Scientist: What is the target?

Colleague: RimM, a ribosome maturation factor from Oscillibacter.

Scientist: And the site?

Colleague: A patch of strands and loops toward the C-terminal end, mixing hydrophobic and charged side chains.

Scientist: The target sequence is MKCEFVPVGRIVGVHGIRGELRVLPLEGGADFLSGFKTFYLDGQAAVPAACRVHKGMALLKLEGVEDRTAAEALRGKELLVRRGDARLPAGEYFDAELLGLDVYDGETGDCVGELVRVDRYPASKVYTVRGVKEFLVPAVKDAFILGVDLENNRMDIRMWEGLAE

Our starting design, a 91-residue helical minibinder, is GKLRKLLRQAMKKFNKVKRKLRKLDKRRDKMSPEEKKKFKKIAKELKDILEALLEIIEEMKDGDKDKEKELEKELKTYLKQLDELEDAVNN

Folding the sequences together gives this model.
């Protein structure tokens, strides 16, 4: 596994005067953040005391962050978790896990390139695959994405005619 | 069906135009201000088309036959717009 730690949220603001952090979730919804016993900030453990959902964000209270000044110092930082502590629905992956995968045509077995970028859109994510030519693939299960095998660094896709032309 | 064929054609044209735009972007330092403005407009329109195509893909998952003709109309519109964007990138 390339990823021992994965980012799950970004601190975008401060809520109130008691050190609550306003956290934008990077994967799943804000309630996903409630399930972790330990976060990591700048490589150091940060223990949640409370986490609640508010209007699509998480309001996160960390032990030792007790006032607005302390909380403001954390603005802009990413919250990471150990990959082994995170459970995503079947067929979902952190972006960091997908970057660098070898991408194969699921029908022919041919390698068509490497996954080099993940972009998020309201309806779905989009993968950029770089092979002989660079092309975009909607991250839509069955229509385009046939499977991911992280152990073998492999993604299988449905190569629609002309996709890489 | 017709809907899937049109979507396949749209994805093909989208990727073709995107690659041409990326190739042009590599020469951004040599663009005039007018060329940069044109590039920016094409890039935004291409992104808007991608967002619309992704929404169509999601709506196709529902399998609602009453919507198929509406989605085909939309795809034909986007195919025409992609042709226009390709011409703009080539010139």
């Amino acid at each position: 596994m390339k990823c021992e730690f994965v980012p799950v949220g970004r601190i975008v603001g401060v809520h109130g005067i008691r050190g609550e952090l306003r956290v934008l979730p990077l994967e799943g919804g804000a309630d996903f953040l409630s399930g972790f016993k330990t976060f990591y900030l700048d490589g150091q453990a940060a223990v949640p005391a409370a986490c609640r959902v508010h209007k699509g964000m998480a309001l996160l209270k960390l032990e030792g962050v007790e006032d607005r000044t302390a909380a403001e110092a954390l603005r802009g930082k990413e919250l990471l978790v150990r990959r082994g502590d995170a459970r995503l629905p079947a067929g979902e992956y952190f972006d960091a896990e997908l970057l660098g995968l070898d991408v194969y045509d699921g029908e022919t077995g041919d390698c068509v390139g490497e996954l080099v970028r993940v972009d998020r859109y309201p309806a779905s994510k989009v993968y950029t695959v770089r092979g002989v030519k660079e092309f975009l693939v909607p991250a839509v299960k069955d229509a385009f994405i046939l499977g991911v095998d992280l152990e073998n660094n492999r993604m299988d896709i449905r190569m629609w005619e002309g996709l890489a032309e | 069906g017709k809907l899937r064929k049109l979507l396949r054609q749209a994805m093909k044209k989208f990727n073709k135009v995107k690659r041409k735009l990326r190739k042009l972007d590599k020469r951004r330092d040599k663009m005039s201000p007018e060329e940069k403005k044109k590039f920016k407009k094409i890039a935004k329109e291409l992104k808007d088309i991608l967002e619309a195509l992704l929404e169509i893909i999601e709506e196709m998952k529902d399998g609602d036959k009453d919507k198929e003709k509406e989605l085909e109309k939309e795809l034909k519109t986007y195919l025409k717009q992609l042709d226009e964007l390709e011409d703009a990138v080539n010139n």

Colleague: Its first two helices face that patch. Every structure and binding outcome here is computed, not measured. Each mutant is compared with the parent, the best design so far.

Scientist: What happens with isoleucine in place of both Leu7 and Leu82 in the binder?

Colleague: The modelled interaction gets stronger, so this becomes the parent. Leu7 lay against the target's Trp160, whereas Ile7 meets Phe144, as the binder's Met11 now does. Position 82 makes no lasting target contact, so position 7 is the likelier cause, though neither swap is isolated.

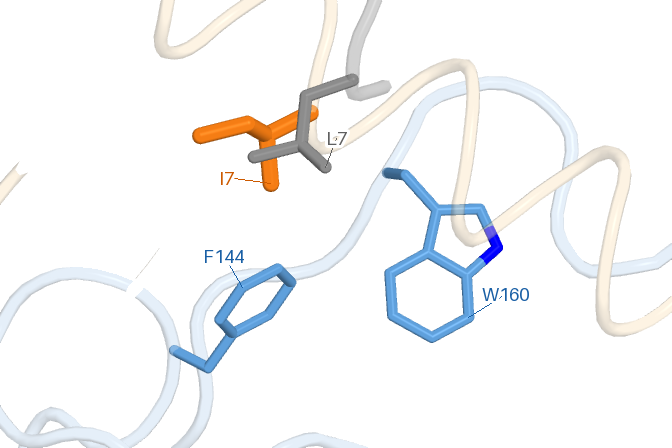
Isoleucine in place of Leu7, with the old side chain gray, the new one orange, and the target's Phe144 and Trp160 blue. These views use one predicted model apiece and draw its polar contacts as dashes; a bond that most other predictions lack is treated as absent in the text.

Scientist: Isoleucine in place of Arg19, with phenylalanine in place of Glu51?

Colleague: Computed binding goes down sharply. Arg19 lay against the target's Lys133, despite their like charges, and Glu51 against its Tyr121. This more hydrophobic mutant cannot be placed reliably, so its contacts are unknown.

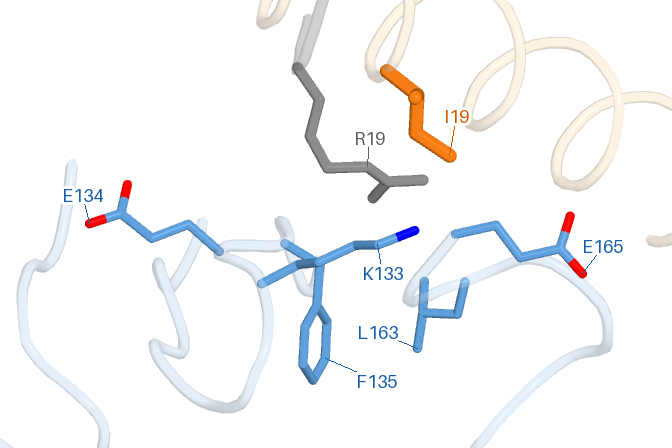
Isoleucine in place of Arg19, near the target's Lys133 and Glu134.

Scientist: Lysine in place of Arg19, and serine in place of Asn91?

Colleague: That comes out far behind in the prediction, with no dependable binding position. Asn91 has no stable target contact, which casts suspicion on position 19. Lysine keeps the charge, so arginine's reach or flat guanidinium group may matter.

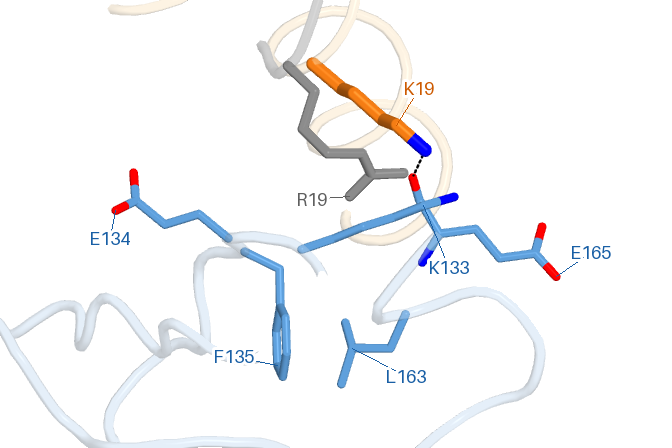
Lysine in place of Arg19, near the target's Lys133 and Glu134.

Scientist: How about lysine in place of Ile7 and arginine in place of Lys47?

Colleague: The pair is predicted to be very harmful, and the docking becomes uncertain. Lys47 only grazed the target's Tyr121, but Ile7 rested on Phe144, where a charge is plausibly costly.

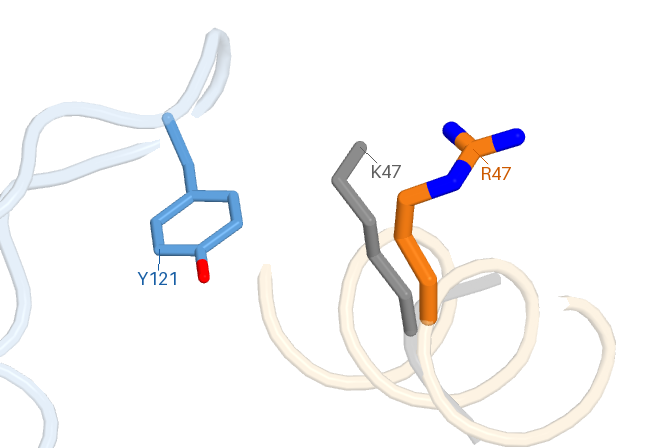
Arginine in place of Lys47, overlaid on the parent's pose beside the target's Tyr121.

Scientist: Glutamate in place of Arg8, plus aspartate in place of Arg19?

Colleague: The modelled interaction gets much weaker. Arg8 touched the target's Phe144, Arg158 and Trp160; Glu8 keeps Trp160 but sits near Glu161. Asp19 leaves Lys133 and brushes Glu134. Both new acids neighbor target acids, suggesting repulsion.

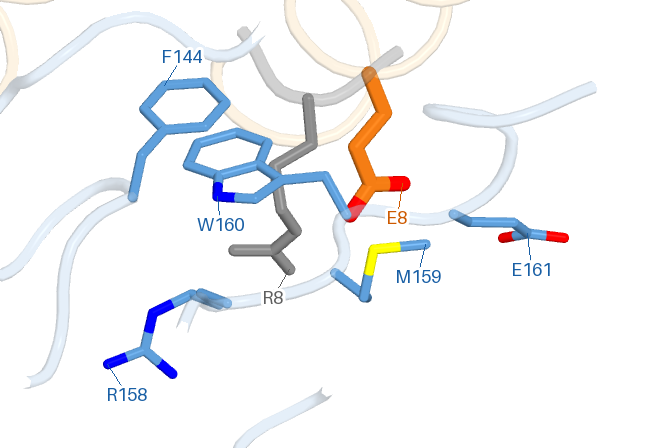
Glutamate in place of Arg8, with the target's Phe144, Arg158, Trp160 and Glu161.

Scientist: Serine in place of both Arg4 and Lys18, with glutamine in place of Arg19?

Colleague: Computed binding falls steeply, and no trustworthy arrangement emerges. Arg4 skimmed the target's Asp142 and Ala143, Lys18 leaned on Leu136, and Arg19 on Lys133. Losing positive charge and reach near this acid-rich surface could be responsible.

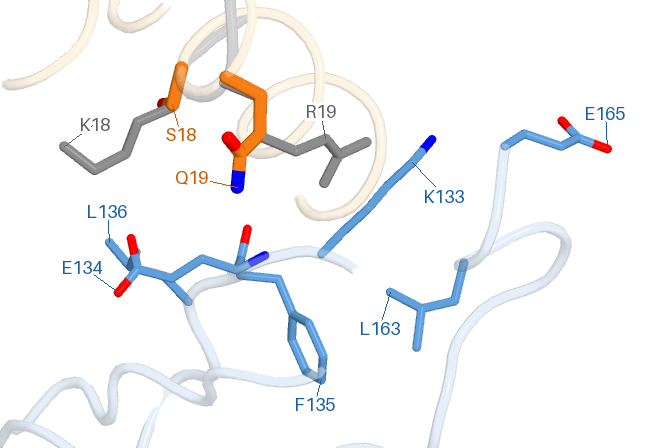
Glutamine in place of Arg19 and serine in place of Lys18, overlaid on the parent's pose near the target's Lys133, Glu134 and Leu136.

Scientist: What of tryptophan in place of Met11 and methionine in place of Leu54?

Colleague: This mutant lands far behind in the prediction, its placement unresolved. Met11 nestled against the target's Pro138, Phe144 and Trp160, and Leu54 against Tyr121, Val126 and Pro138. Both replacements are hydrophobic, so shape may be the problem, particularly tryptophan's bulk.

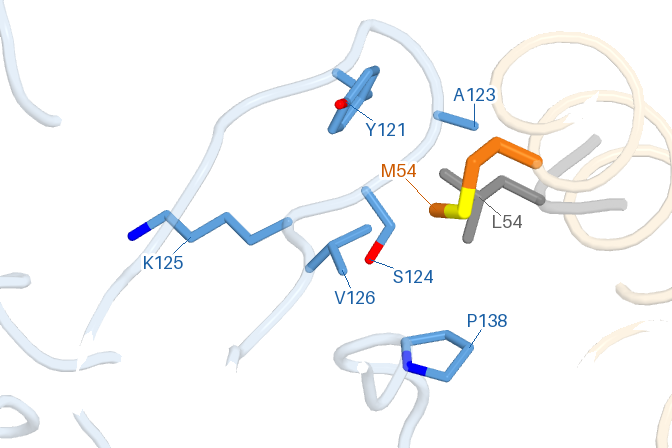
Methionine in place of Leu54, among the target's Tyr121, Val126 and Pro138.

Scientist: Leucine in place of Lys47, isoleucine in place of Glu51, and lysine in place of Glu58?

Colleague: Together they are predicted to be very harmful. Glu51 rested on the target's Tyr121, while Lys47 just reached that ring and Glu58 just reached Ala123. The mutant's fit is too uncertain for contacts to explain the loss.

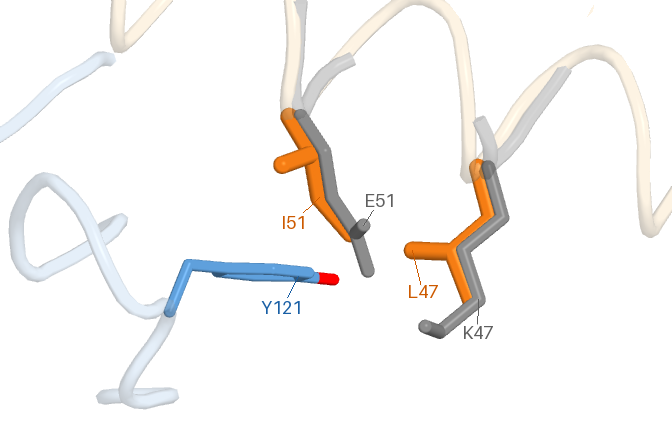
Leucine in place of Lys47 and isoleucine in place of Glu51, overlaid on the parent's pose by the target's Tyr121.

Scientist: Aspartate in place of Arg4, and arginine in place of Met11?

Colleague: The modelled interaction weakens greatly, leaving no convincing docking. In the parent's arrangement, Arg11 would push a charge against the target's Pro138, Phe144 and Trp160, and Asp4 would approach Asp142. Either might hurt.

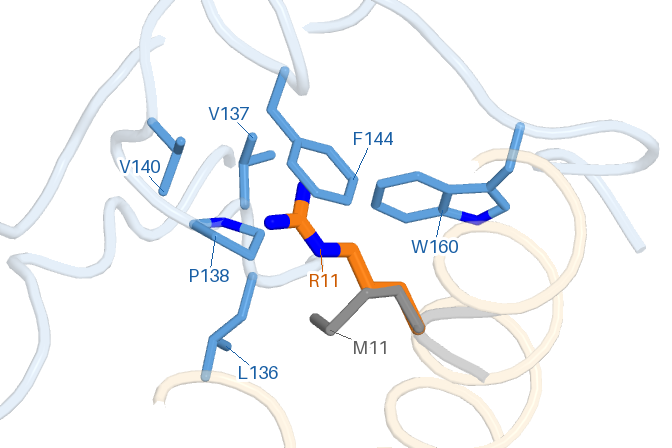
Arginine in place of Met11, overlaid on the parent's pose among the target's Pro138, Phe144 and Trp160.

Scientist: Phenylalanine in place of Glu51, with tyrosine in place of Glu55?

Colleague: Computed binding goes far down. The glutamates met the target's Tyr121 and, lightly, Ala123. Aromatic rings may crowd that turn, although the mutant's position is too doubtful to tell.

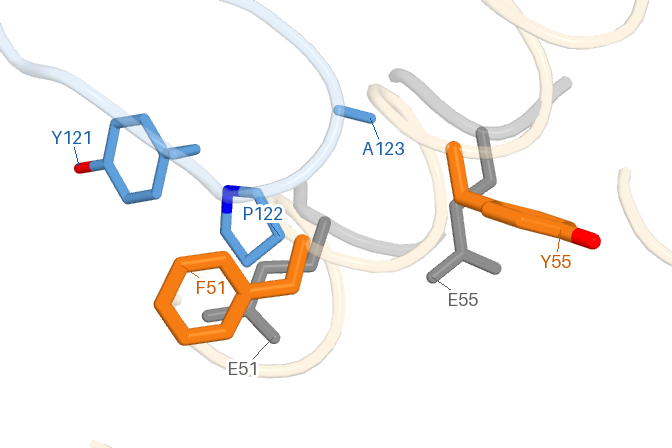
Phenylalanine in place of Glu51 and tyrosine in place of Glu55, by the target's Tyr121, Pro122 and Ala123.

Scientist: Methionine in place of Asn15, and lysine in place of Arg19?

Colleague: The mutant comes out far behind in the prediction, and the binder shifts. Asn15 hydrogen-bonded to the backbone of the target's Leu136. Met15 touches Glu134 and Leu136 without that bond, and Lys19 scarcely reaches Glu134. The lost bond may matter, but Lys19 also appeared in an earlier losing mutant.

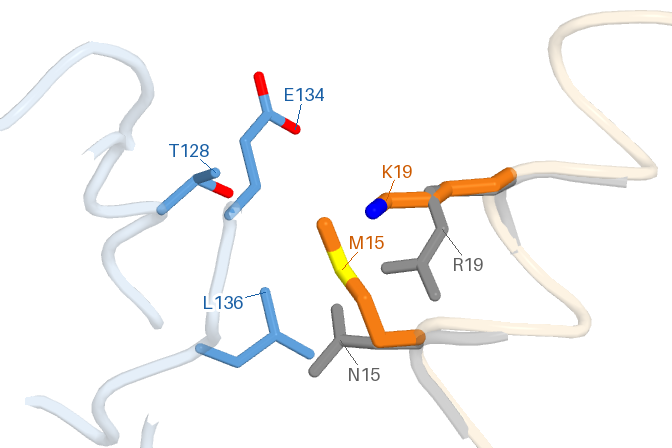
Methionine in place of Asn15 and lysine in place of Arg19, with the parent overlaid on the new pose by the target's Glu134 and Leu136.

Scientist: And proline in place of Asn15, again with lysine in place of Arg19?

Colleague: That is predicted to be very harmful, with no settled placement. Proline cannot supply asparagine's hydrogen bond and tends to kink helices, but Lys19 again clouds the cause.

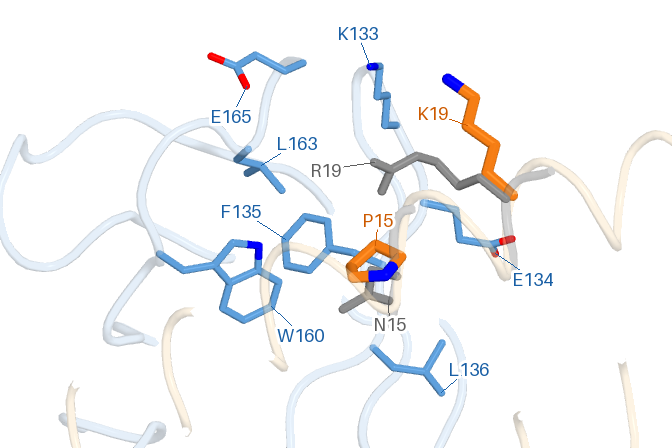
Proline in place of Asn15 and lysine in place of Arg19, overlaid on the parent's pose near the target's Lys133, Glu134 and Leu136.

Scientist: Asparagine in place of Glu51, with leucine in place of Glu58?

Colleague: Computed binding goes up, and both swaps carry forward. Position 51 trades the target's Tyr121 for contact with Pro122 and a hydrogen bond to Ala123's backbone. Leu58 covers Ala123 and Val140, where glutamate only grazed Ala123. A short amide seems suited to the turn, and leucine to the nonpolar surface beside it. Meanwhile, the binder's Ile7 moves from Phe144 to Trp160.

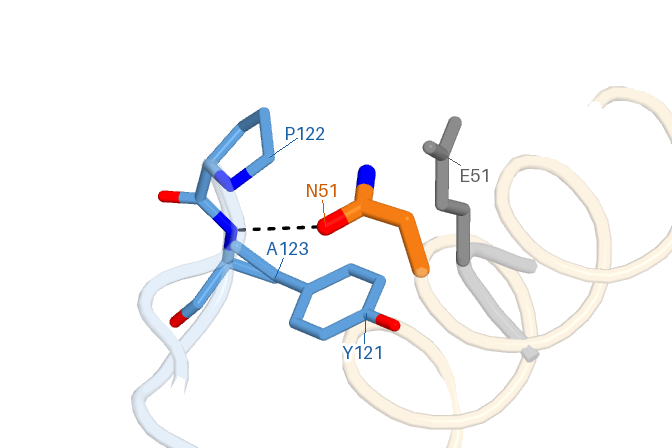
Asparagine in place of Glu51, beside the target's Tyr121, Pro122 and Ala123.

Scientist: Tryptophan in place of Phe14, and threonine in place of Leu58?

Colleague: The modelled interaction gets weaker, so the parent stays. Trp14 touches the target's Leu136 as phenylalanine did, while the smaller Thr58 keeps Val140 but loses Ala123. The binder's Arg8 also loses its salt bridge to Glu161. Reduced hydrophobic coverage may contribute.

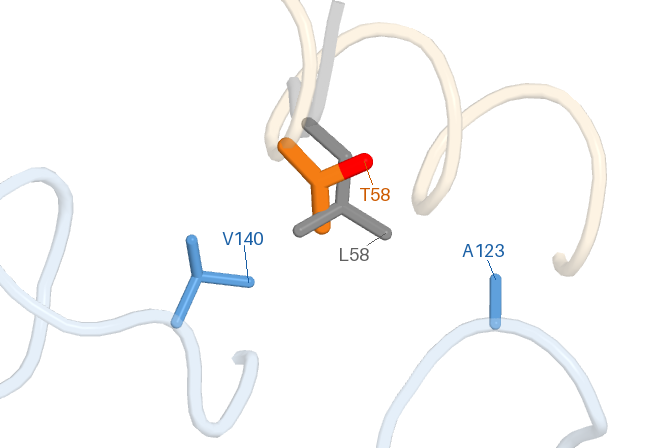
Threonine in place of Leu58, near the target's Ala123 and Val140.

Scientist: Isoleucine in place of Arg8, leucine in place of Lys12, and methionine in place of Leu50?

Colleague: This comes out ahead in the prediction and is kept. Arg8 and Lys12 formed salt bridges with the target's Glu161 and Glu165. Now Ile8 lies against Trp160, Gly162 and Leu163, and Leu12 against Glu165. Met50 retains leucine's contacts with Tyr121 and Val126. The binder's Lys18 gains a salt bridge to Asp119, and Asn15's hydrogen bond moves to Glu134's backbone. Nonpolar packing may outweigh the lost bridges, but no single swap can be credited.

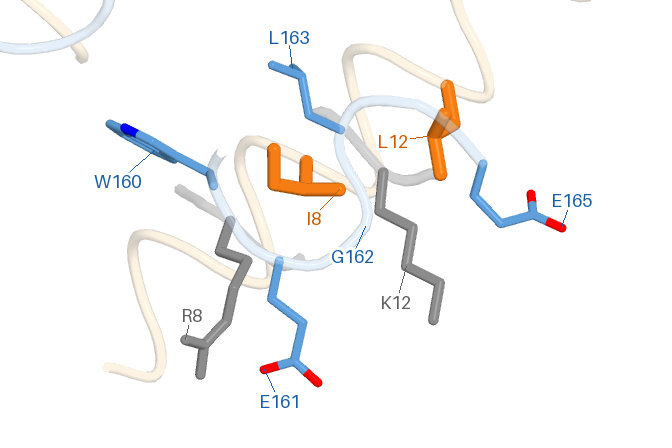
Isoleucine in place of Arg8 and leucine in place of Lys12, by the target's Trp160, Gly162, Leu163 and Glu165.

Scientist: Which design is best overall?

Colleague: That one, far ahead of the start in the prediction, with a confidently modelled interface. It carries Ile7, Ile8, Leu12, Met50, Asn51, Leu58 and Ile82.

Its sequence is GKLRKLIIQAMLKFNKVKRKLRKLDKRRDKMSPEEKKKFKKIAKELKDIMNALLEIILEMKDGDKDKEKELEKELKTYLKQIDELEDAVNN

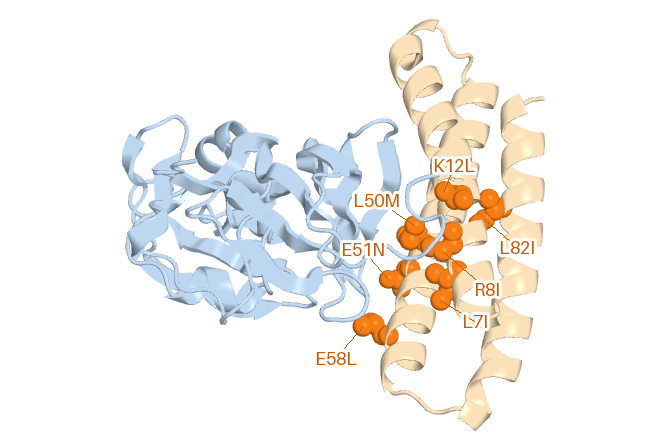
The final complex, with the target pale blue, the binder pale orange, and side chains changed from the start as orange spheres.

Scientist: So what does this target want?

Colleague: The predictions favor aliphatic side chains at binder positions 7 and 8 against the target's Trp160, and Met11 and Phe14 over its Leu136. On the second helix, they favor hydrophobic residues at 50, 54, 57 and 58, covering the target's Tyr121, Val126, Pro138, Val140 and Phe144. The binder's Asn15 and Asn51 bond to target backbone, while its Lys18 and Arg22 pair with Asp119 and Glu134.

Scientist: And what should a binder avoid?

Colleague: The predictions disfavor charges at 7 or 11, tryptophan at 11, large hydrophobic residues at 51, and acids facing target acids. Every mutant replacing the binder's Arg19 also falls far behind, although its contacts don't explain why. Since swaps always come in combination, each preference remains an inference.